Mutational analysis of a nanobody designed against the toxin RelE

The starting design is a 120-residue nanobody (VHH) that has no reliably predicted position on its target, the bacterial addiction module toxin RelE. All structures and mutational effects described here come from computation, and none from experiment.

Target sequence: MAKALTVDPAVLRRLRESPKPEKIECLLALCELIEGFGRPHIHSGLGIRKLGNRLFECRAGLALRFVFLDRPDDLFVSFLGNHDEIKALLRSRKYR

Starting nanobody sequence: QVQLVETGGGLVQAGGSLRLSCAASGNTSNLLIMGWFRQAPGKQRELVAAILADGIQFYADSVKGRFTISRDNTKGSVYLQMNSLKPEDTAVYYCAALERQNGHQLTVYWGRGTQVTVSS

A model of the two together, with the target as the first chain:
Amino acid sequence: MAKALTVDPAVLRRLRESPKPEKIECLLALCELIEGFGRPHIHSGLGIRKLGNRLFECRAGLALRFVFLDRPDDLFVSFLGNHDEIKALLRSRKYR
Amino acid sequence: QVQLVETGGGLVQAGGSLRLSCAASGNTSNLLIMGWFRQAPGKQRELVAAILADGIQFYADSVKGRFTISRDNTKGSVYLQMNSLKPEDTAVYYCAALERQNGHQLTVYWGRGTQVTVSS
């Protein structure tokens, strides 16, 4: 039974507004994430890294990354951003 | 709710051509992107080509100029025309689709794959 993927509306808006090459890379990363999370030998191309308790990131092309939570009922993609934006996000109270 | 079936694989000599088809059935109205991935034995699955619902195309660098993706929106089918095939194109080719369901949930569908073998 596949785990569901839920995406924050802000992430979907960011994707809609992204330049087309970035949008395609992001959407394809989501495809691979849904299939590959929890299977280490499959997701090495995504660069999945644990950031904290059930908090992870994966690559979405060369410059962007998704931040996601491994929740009981789904994977929740909460943020899309570059390295510096993710560093700032991780320092915020929201993800401490 | 969506089923993907690939056809068109086979054995071909280097320099030859194949056309892969991916038939999508079920409710295809909310597919954001469809595409082709490939996986050779012992290697990671890699993107080959993709097409957005609005027709915009993307190709991996290794296949640009040789492969063409197209979509028949009325049938929900996606095609991959592969020309100037090389032995390194040998792989199982998978069709994939990403669906946005009601709300903000996403679901990916994968086909079973079709073998492409390019002999030297």

Residues are numbered sequentially along each chain, without an antibody numbering scheme. Mutations are always in the binder, and target residues are identified as such. Each variant is made from and compared with the running best, which is initially the starting design.

1. L98A/T107I is predicted to bind worse. Both mutations lie in CDR3, where one shortens a leucine to a methyl group and the other replaces a hydroxyl-bearing side chain with a hydrophobic one. Neither design docks reliably, so contacts cannot explain the difference.

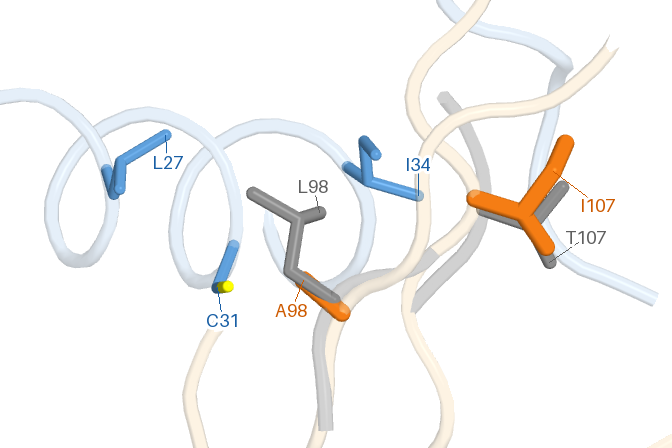
L98A/T107I beside target L27, C31 and I34, with old side chains in gray, new ones in orange and target residues in blue. The close-ups each come from a single predicted structure, whose polar contacts are dashed; the text goes by what most predictions agree on, which may be fewer bonds.

2. L32V/Q105L is predicted to be deleterious. It shortens a hydrophobic side chain in CDR1 and removes a polar amide from CDR3. The binding mode stays unresolved, and the starting design is kept.

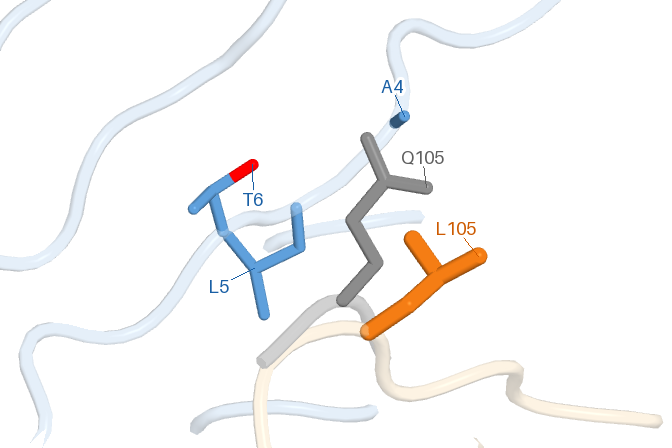
Q105L with target A4, L5 and T6.

3. L52F/L98R is a poorer predicted binder. CDR2 gains an aromatic ring and CDR3 a positive charge. With the placement still uncertain, neither mutation can be singled out.

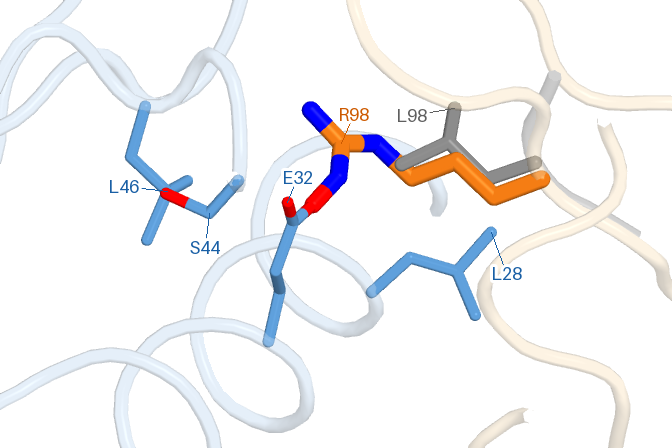
L98R with target L28, E32, S44 and L46, the old binder superimposed on the new pose.

4. I33V/L98I is predicted to impair binding. These conservative changes trim a CDR1 side chain and move the branch point of one in CDR3. They do not settle the nanobody on a site.

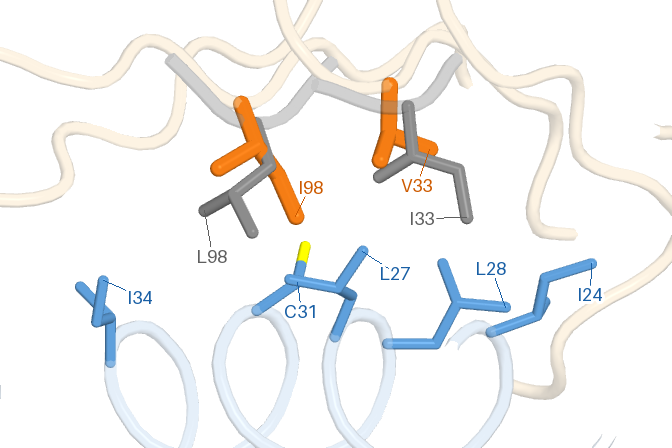
I33V/L98I with target I24, L27, L28, C31 and I34.

5. F58M/L98E is predicted to bind worse. A flexible methionine replaces a CDR2 ring, and CDR3 acquires a negative charge. There are again no dependable contacts to interpret.

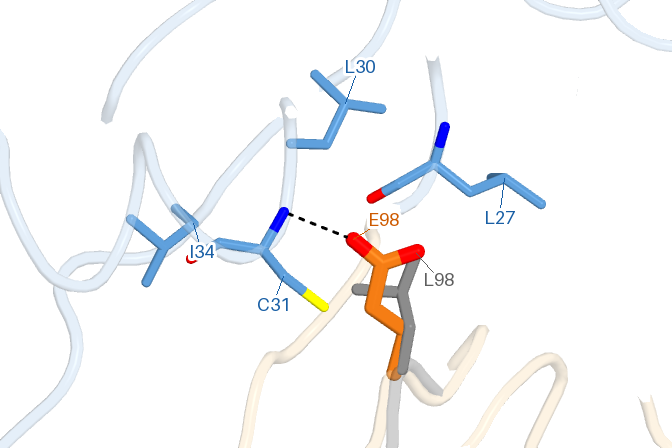
L98E with target L27, L30, C31 and I34.

6. L98Q/T107I is predicted to be deleterious, and its docking remains uncertain. Small, branched, charged and polar replacements of binder L98 have all fared worse. This may reflect a preference for leucine, although each came with a second mutation.

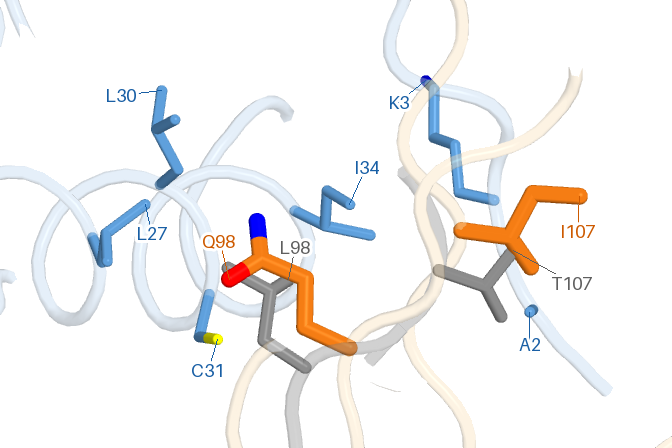
L98Q/T107I with target A2, K3, L27, L30, C31 and I34.

7. I33F/H104Y is predicted to bind better and becomes the running best. The nanobody now adopts a defined pose. In CDR1, F33 lies against target L27 and C31, a nonpolar helical surface suited to a phenyl ring. In CDR3, Y104 rests on target P9 and forms a main-chain hydrogen bond with the backbone of target V7, a strand residue. Either mutation, or both, could account for the gain.

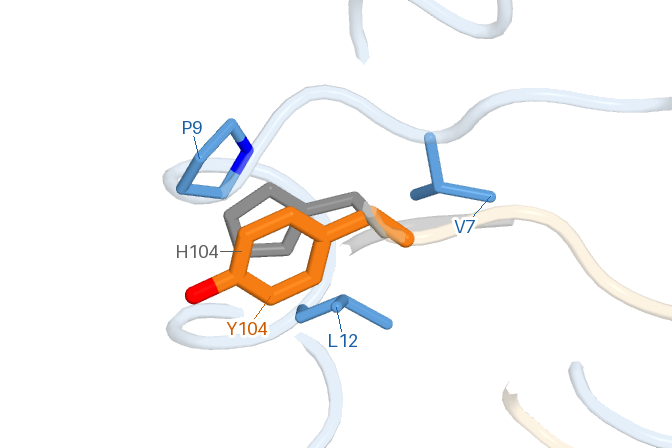
H104Y with target V7, P9 and L12.

8. With I56E/F58V, the modelled interface improves greatly. In CDR2, I56 offered only nonpolar contact to target K20, whereas E56 lies along target K20 and K23 and forms a salt bridge with the latter. V58 keeps the contact that F58 made with target I24 and adds target K20. Elsewhere, binder F37 reaches target C31, and binder Y104 packs against target V7. An acid plausibly suits this pair of lysines, though its effect is not isolated. Both mutations are carried forward.

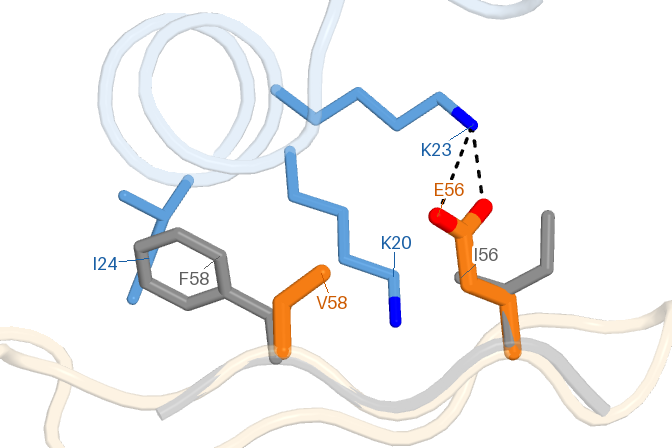
I56E/F58V with target K20, K23 and I24, the old binder superimposed on the new pose.

9. F33I/Y104L is predicted to bind far worse. I33 keeps target L27 but exchanges target C31 for L28. L104 retains the backbone hydrogen bond and the contact with target P9, but loses the tyrosine's packing against target V7 and L12. In the framework, F37 leaves target C31 and R45 loses its salt bridge to target E32. New contacts, including a salt bridge from binder D54 to target K20, apparently do not compensate.

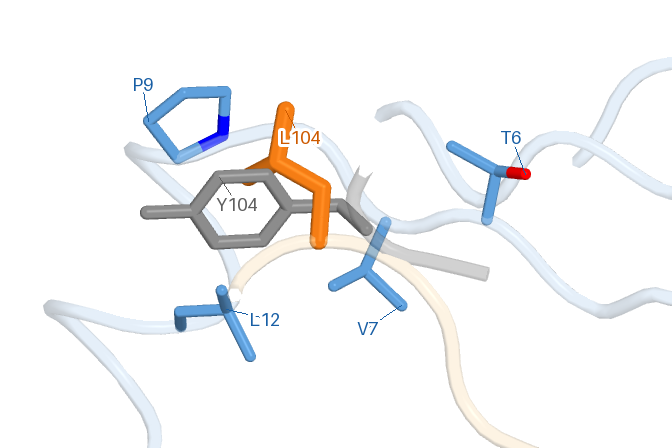
Y104L with target T6, V7, P9 and L12.

10. E56D/Q105W is predicted to be strongly deleterious. D56 keeps the negative charge but pairs with target K20 and no longer reaches target K23. W105 adds target T6 to the existing contact with target A4, while framework F37, R45 and L47 lose target C31, E32 and I24, respectively. Length may matter as well as charge at position 56, although the bulky tryptophan could also be responsible.

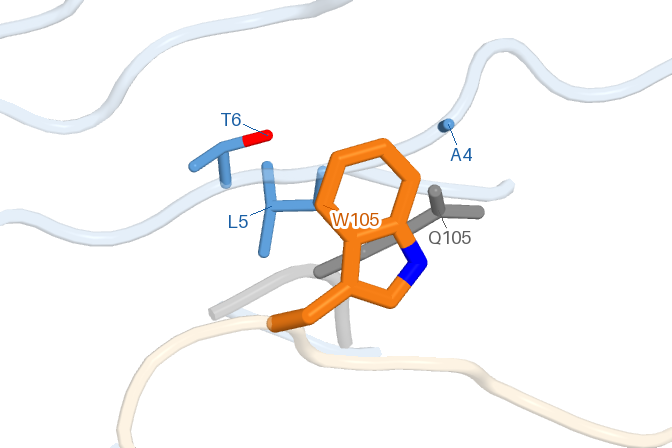
Q105W with target A4, L5 and T6.

11. E56S/Y104E is a much poorer predicted binder. The short, neutral S56 makes no lasting contact, so the salt bridge to target K23 disappears. E104 preserves the backbone hydrogen bond and touches target P9, but gives up packing with target V7 and L12, a nonpolar patch that is probably unsuited to a carboxylate. Binder F37 also loses target C31.

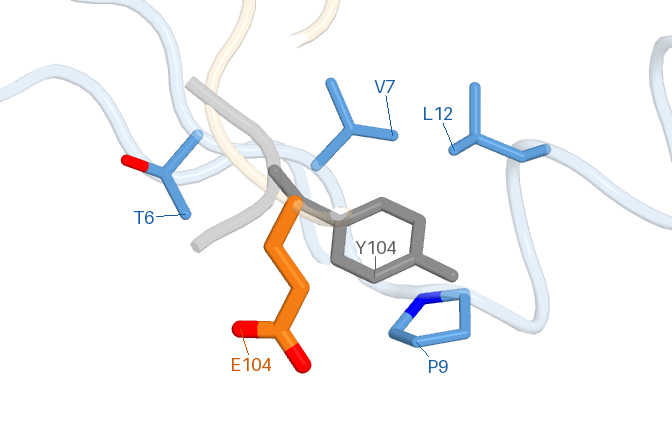
Y104E with target T6, V7, P9 and L12.

12. With L32W/Q105V, the modelled interface deteriorates. Binder L32 only grazed target L12, whereas W32 packs against target L12, L15 and L27. However, binder Y104 loses target L12, and V105 trades the contact with target A4 for glancing ones with target L5 and T6. The indole may compete with the tyrosine for space, or the loss of glutamine may outweigh the added packing.

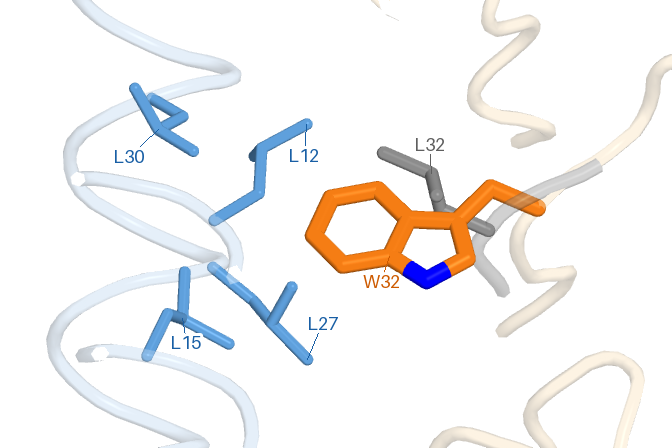
L32W with target L12, L15, L27 and L30.

13. L32F/Y104A is predicted to be about neutral, and the running best is unchanged. F32 extends across target L12, L15, R16 and L27. A104 loses target P9 and L12 but keeps both packing and the backbone hydrogen bond with target V7, and binder Q105 moves from target A4 to T6. The tyrosine ring is thus dispensable in this combination, perhaps because the new phenylalanine makes up for it.

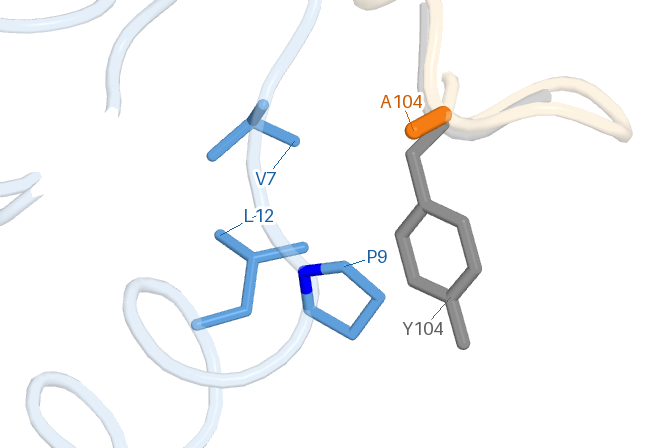
Y104A with target V7, P9 and L12.

14. Q57P/Q105R is predicted to impair binding. In CDR2, P57 loses the glutamine's marginal contact with target K20, while R105 still meets target A4. Binder L32, L47 and L52 gain hydrophobic contacts, but the framework contacts with target I24, C31 and E32 are lost. Proline's constraint on the backbone, or the added charge, may alter how the nanobody is seated.

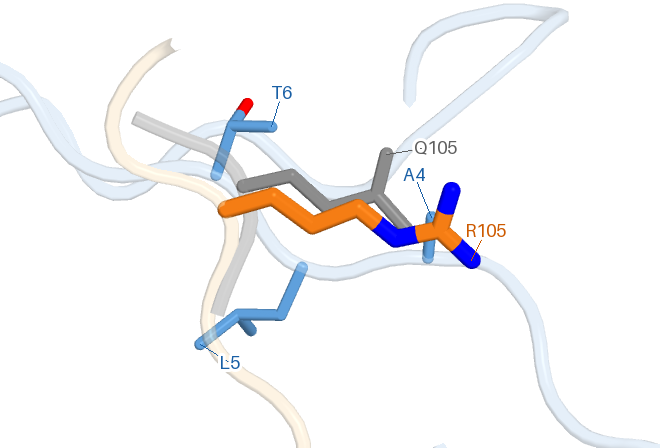
Q105R with target A4, L5 and T6.

15. L52F/T107V is predicted to be beneficial, and both mutations join the running best. L52 scarcely reached target K23 and L27, whereas F52 packs against target L15, R16, K23 and L27. Binder D54 and E56 gain salt bridges to target R16, and binder L32 settles onto target L12. V107 loses the threonine's faint contact with target I34, which makes the ring the likelier source of the gain. L52F fared worse in variant 3, but there it accompanied L98R in a design with no defined pose.

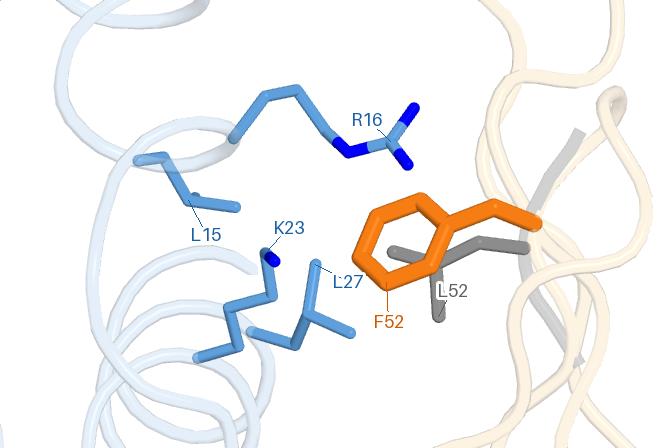
L52F with target L15, R16, K23 and L27.

16. With F52G/L106F, the modelled interface deteriorates sharply. Glycine removes the ring's packing and only brushes target I24. In CDR3, F106 keeps the leucine's backbone hydrogen bond to target L5 and its packing with target L5, V7 and L30, and adds target L12. The pose shifts, and binder F37 loses target L28 and C31. The space left at position 52 is a likely cause, though crowding by F106 cannot be excluded.

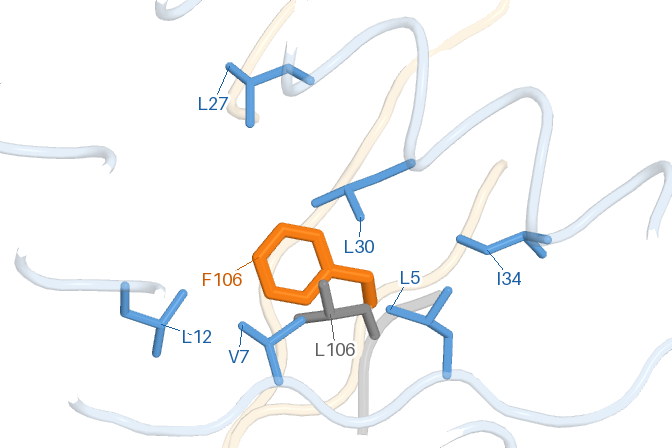
L106F with target L5, V7, L12, L27, L30 and I34.

17. F33L/Y59H is predicted to bind much worse. L33 holds target L27 but no longer reaches target C31, and H59 in CDR2 loses a slight contact with target I24. Binder L32, R45 and F52 also lose target L12, E32 and L15, respectively. Together with variant 9, this suggests that an aliphatic side chain at position 33 cannot span the helix surface as phenylalanine does, although neither variant tests that alone.

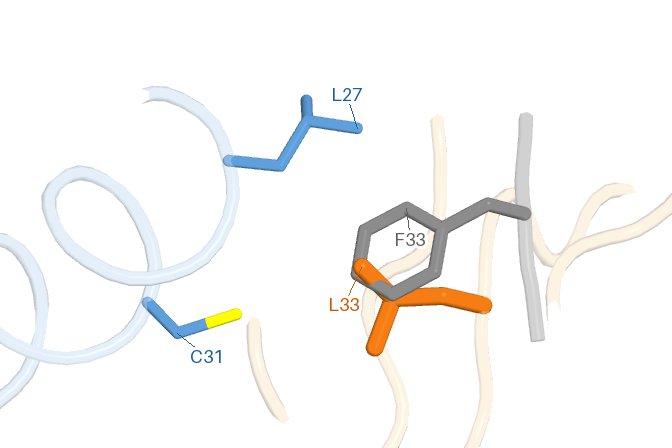
F33L with target L27 and C31.

18. E56L/V108I is predicted to impair binding severely. L56 cannot form the salt bridges to target R16 and K23, and it only skims target K20. In CDR3, I108 keeps target C31 and I34 but loses target E35. Binder L32, R45 and L47 lose target L12, E32 and L27, respectively. The missing charge is a plausible explanation, since every replacement of E56 has lost the bridge to target K23 and accompanied a large decline.

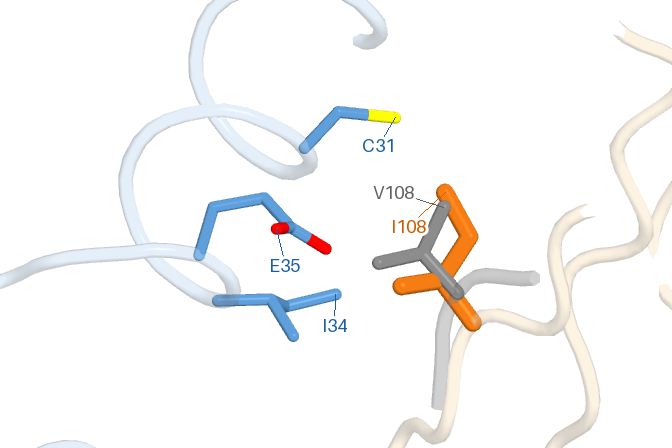
V108I with target C31, I34 and E35.

The best design overall is variant 15, which carries I33F/L52F/I56E/F58V/H104Y/T107V. It has a confidently modelled interface and is predicted to bind far better than the starting design.

Final nanobody sequence: QVQLVETGGGLVQAGGSLRLSCAASGNTSNLLFMGWFRQAPGKQRELVAAIFADGEQVYADSVKGRFTISRDNTKGSVYLQMNSLKPEDTAVYYCAALERQNGYQLVVYWGRGTQVTVSS

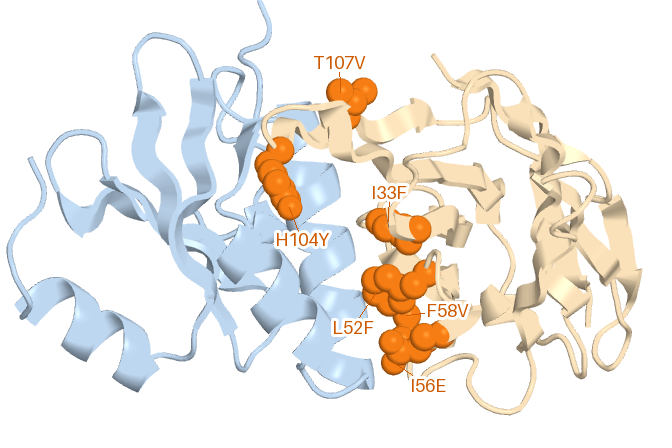
The final complex, with the target in pale blue, the binder in pale orange and side chains that differ from the start as orange spheres.

Against RelE, the predictions favor a binder that covers the hydrophobic helical surface and complements the charges beside it. Phenylalanine is preferred at binder position 33, over target L27 and C31, and at position 52, among target L15, R16, K23 and L27. The basic patch of target R16, K20 and K23 is best matched by glutamate at position 56, supported by binder D54 and a compact V58. Framework F37 and L47 extend the nonpolar contact, while binder R45 pairs with target E32 and binder W110 hydrogen-bonds to target E35.

In CDR3, the favored arrangement joins the backbone at positions 104 and 106 to the target strand at V7 and L5, with binder Y104, L106 and V108 supplying packing. The ring at 104 appears replaceable when position 32 is phenylalanine. The predictions argue against shortening or neutralizing binder E56, removing the rings at 33 or 52, and disturbing the framework contacts with target C31 and E32. No variant replacing binder L98 or Q105 is predicted to help. Because all mutations came in pairs, these preferences at single positions remain inferences.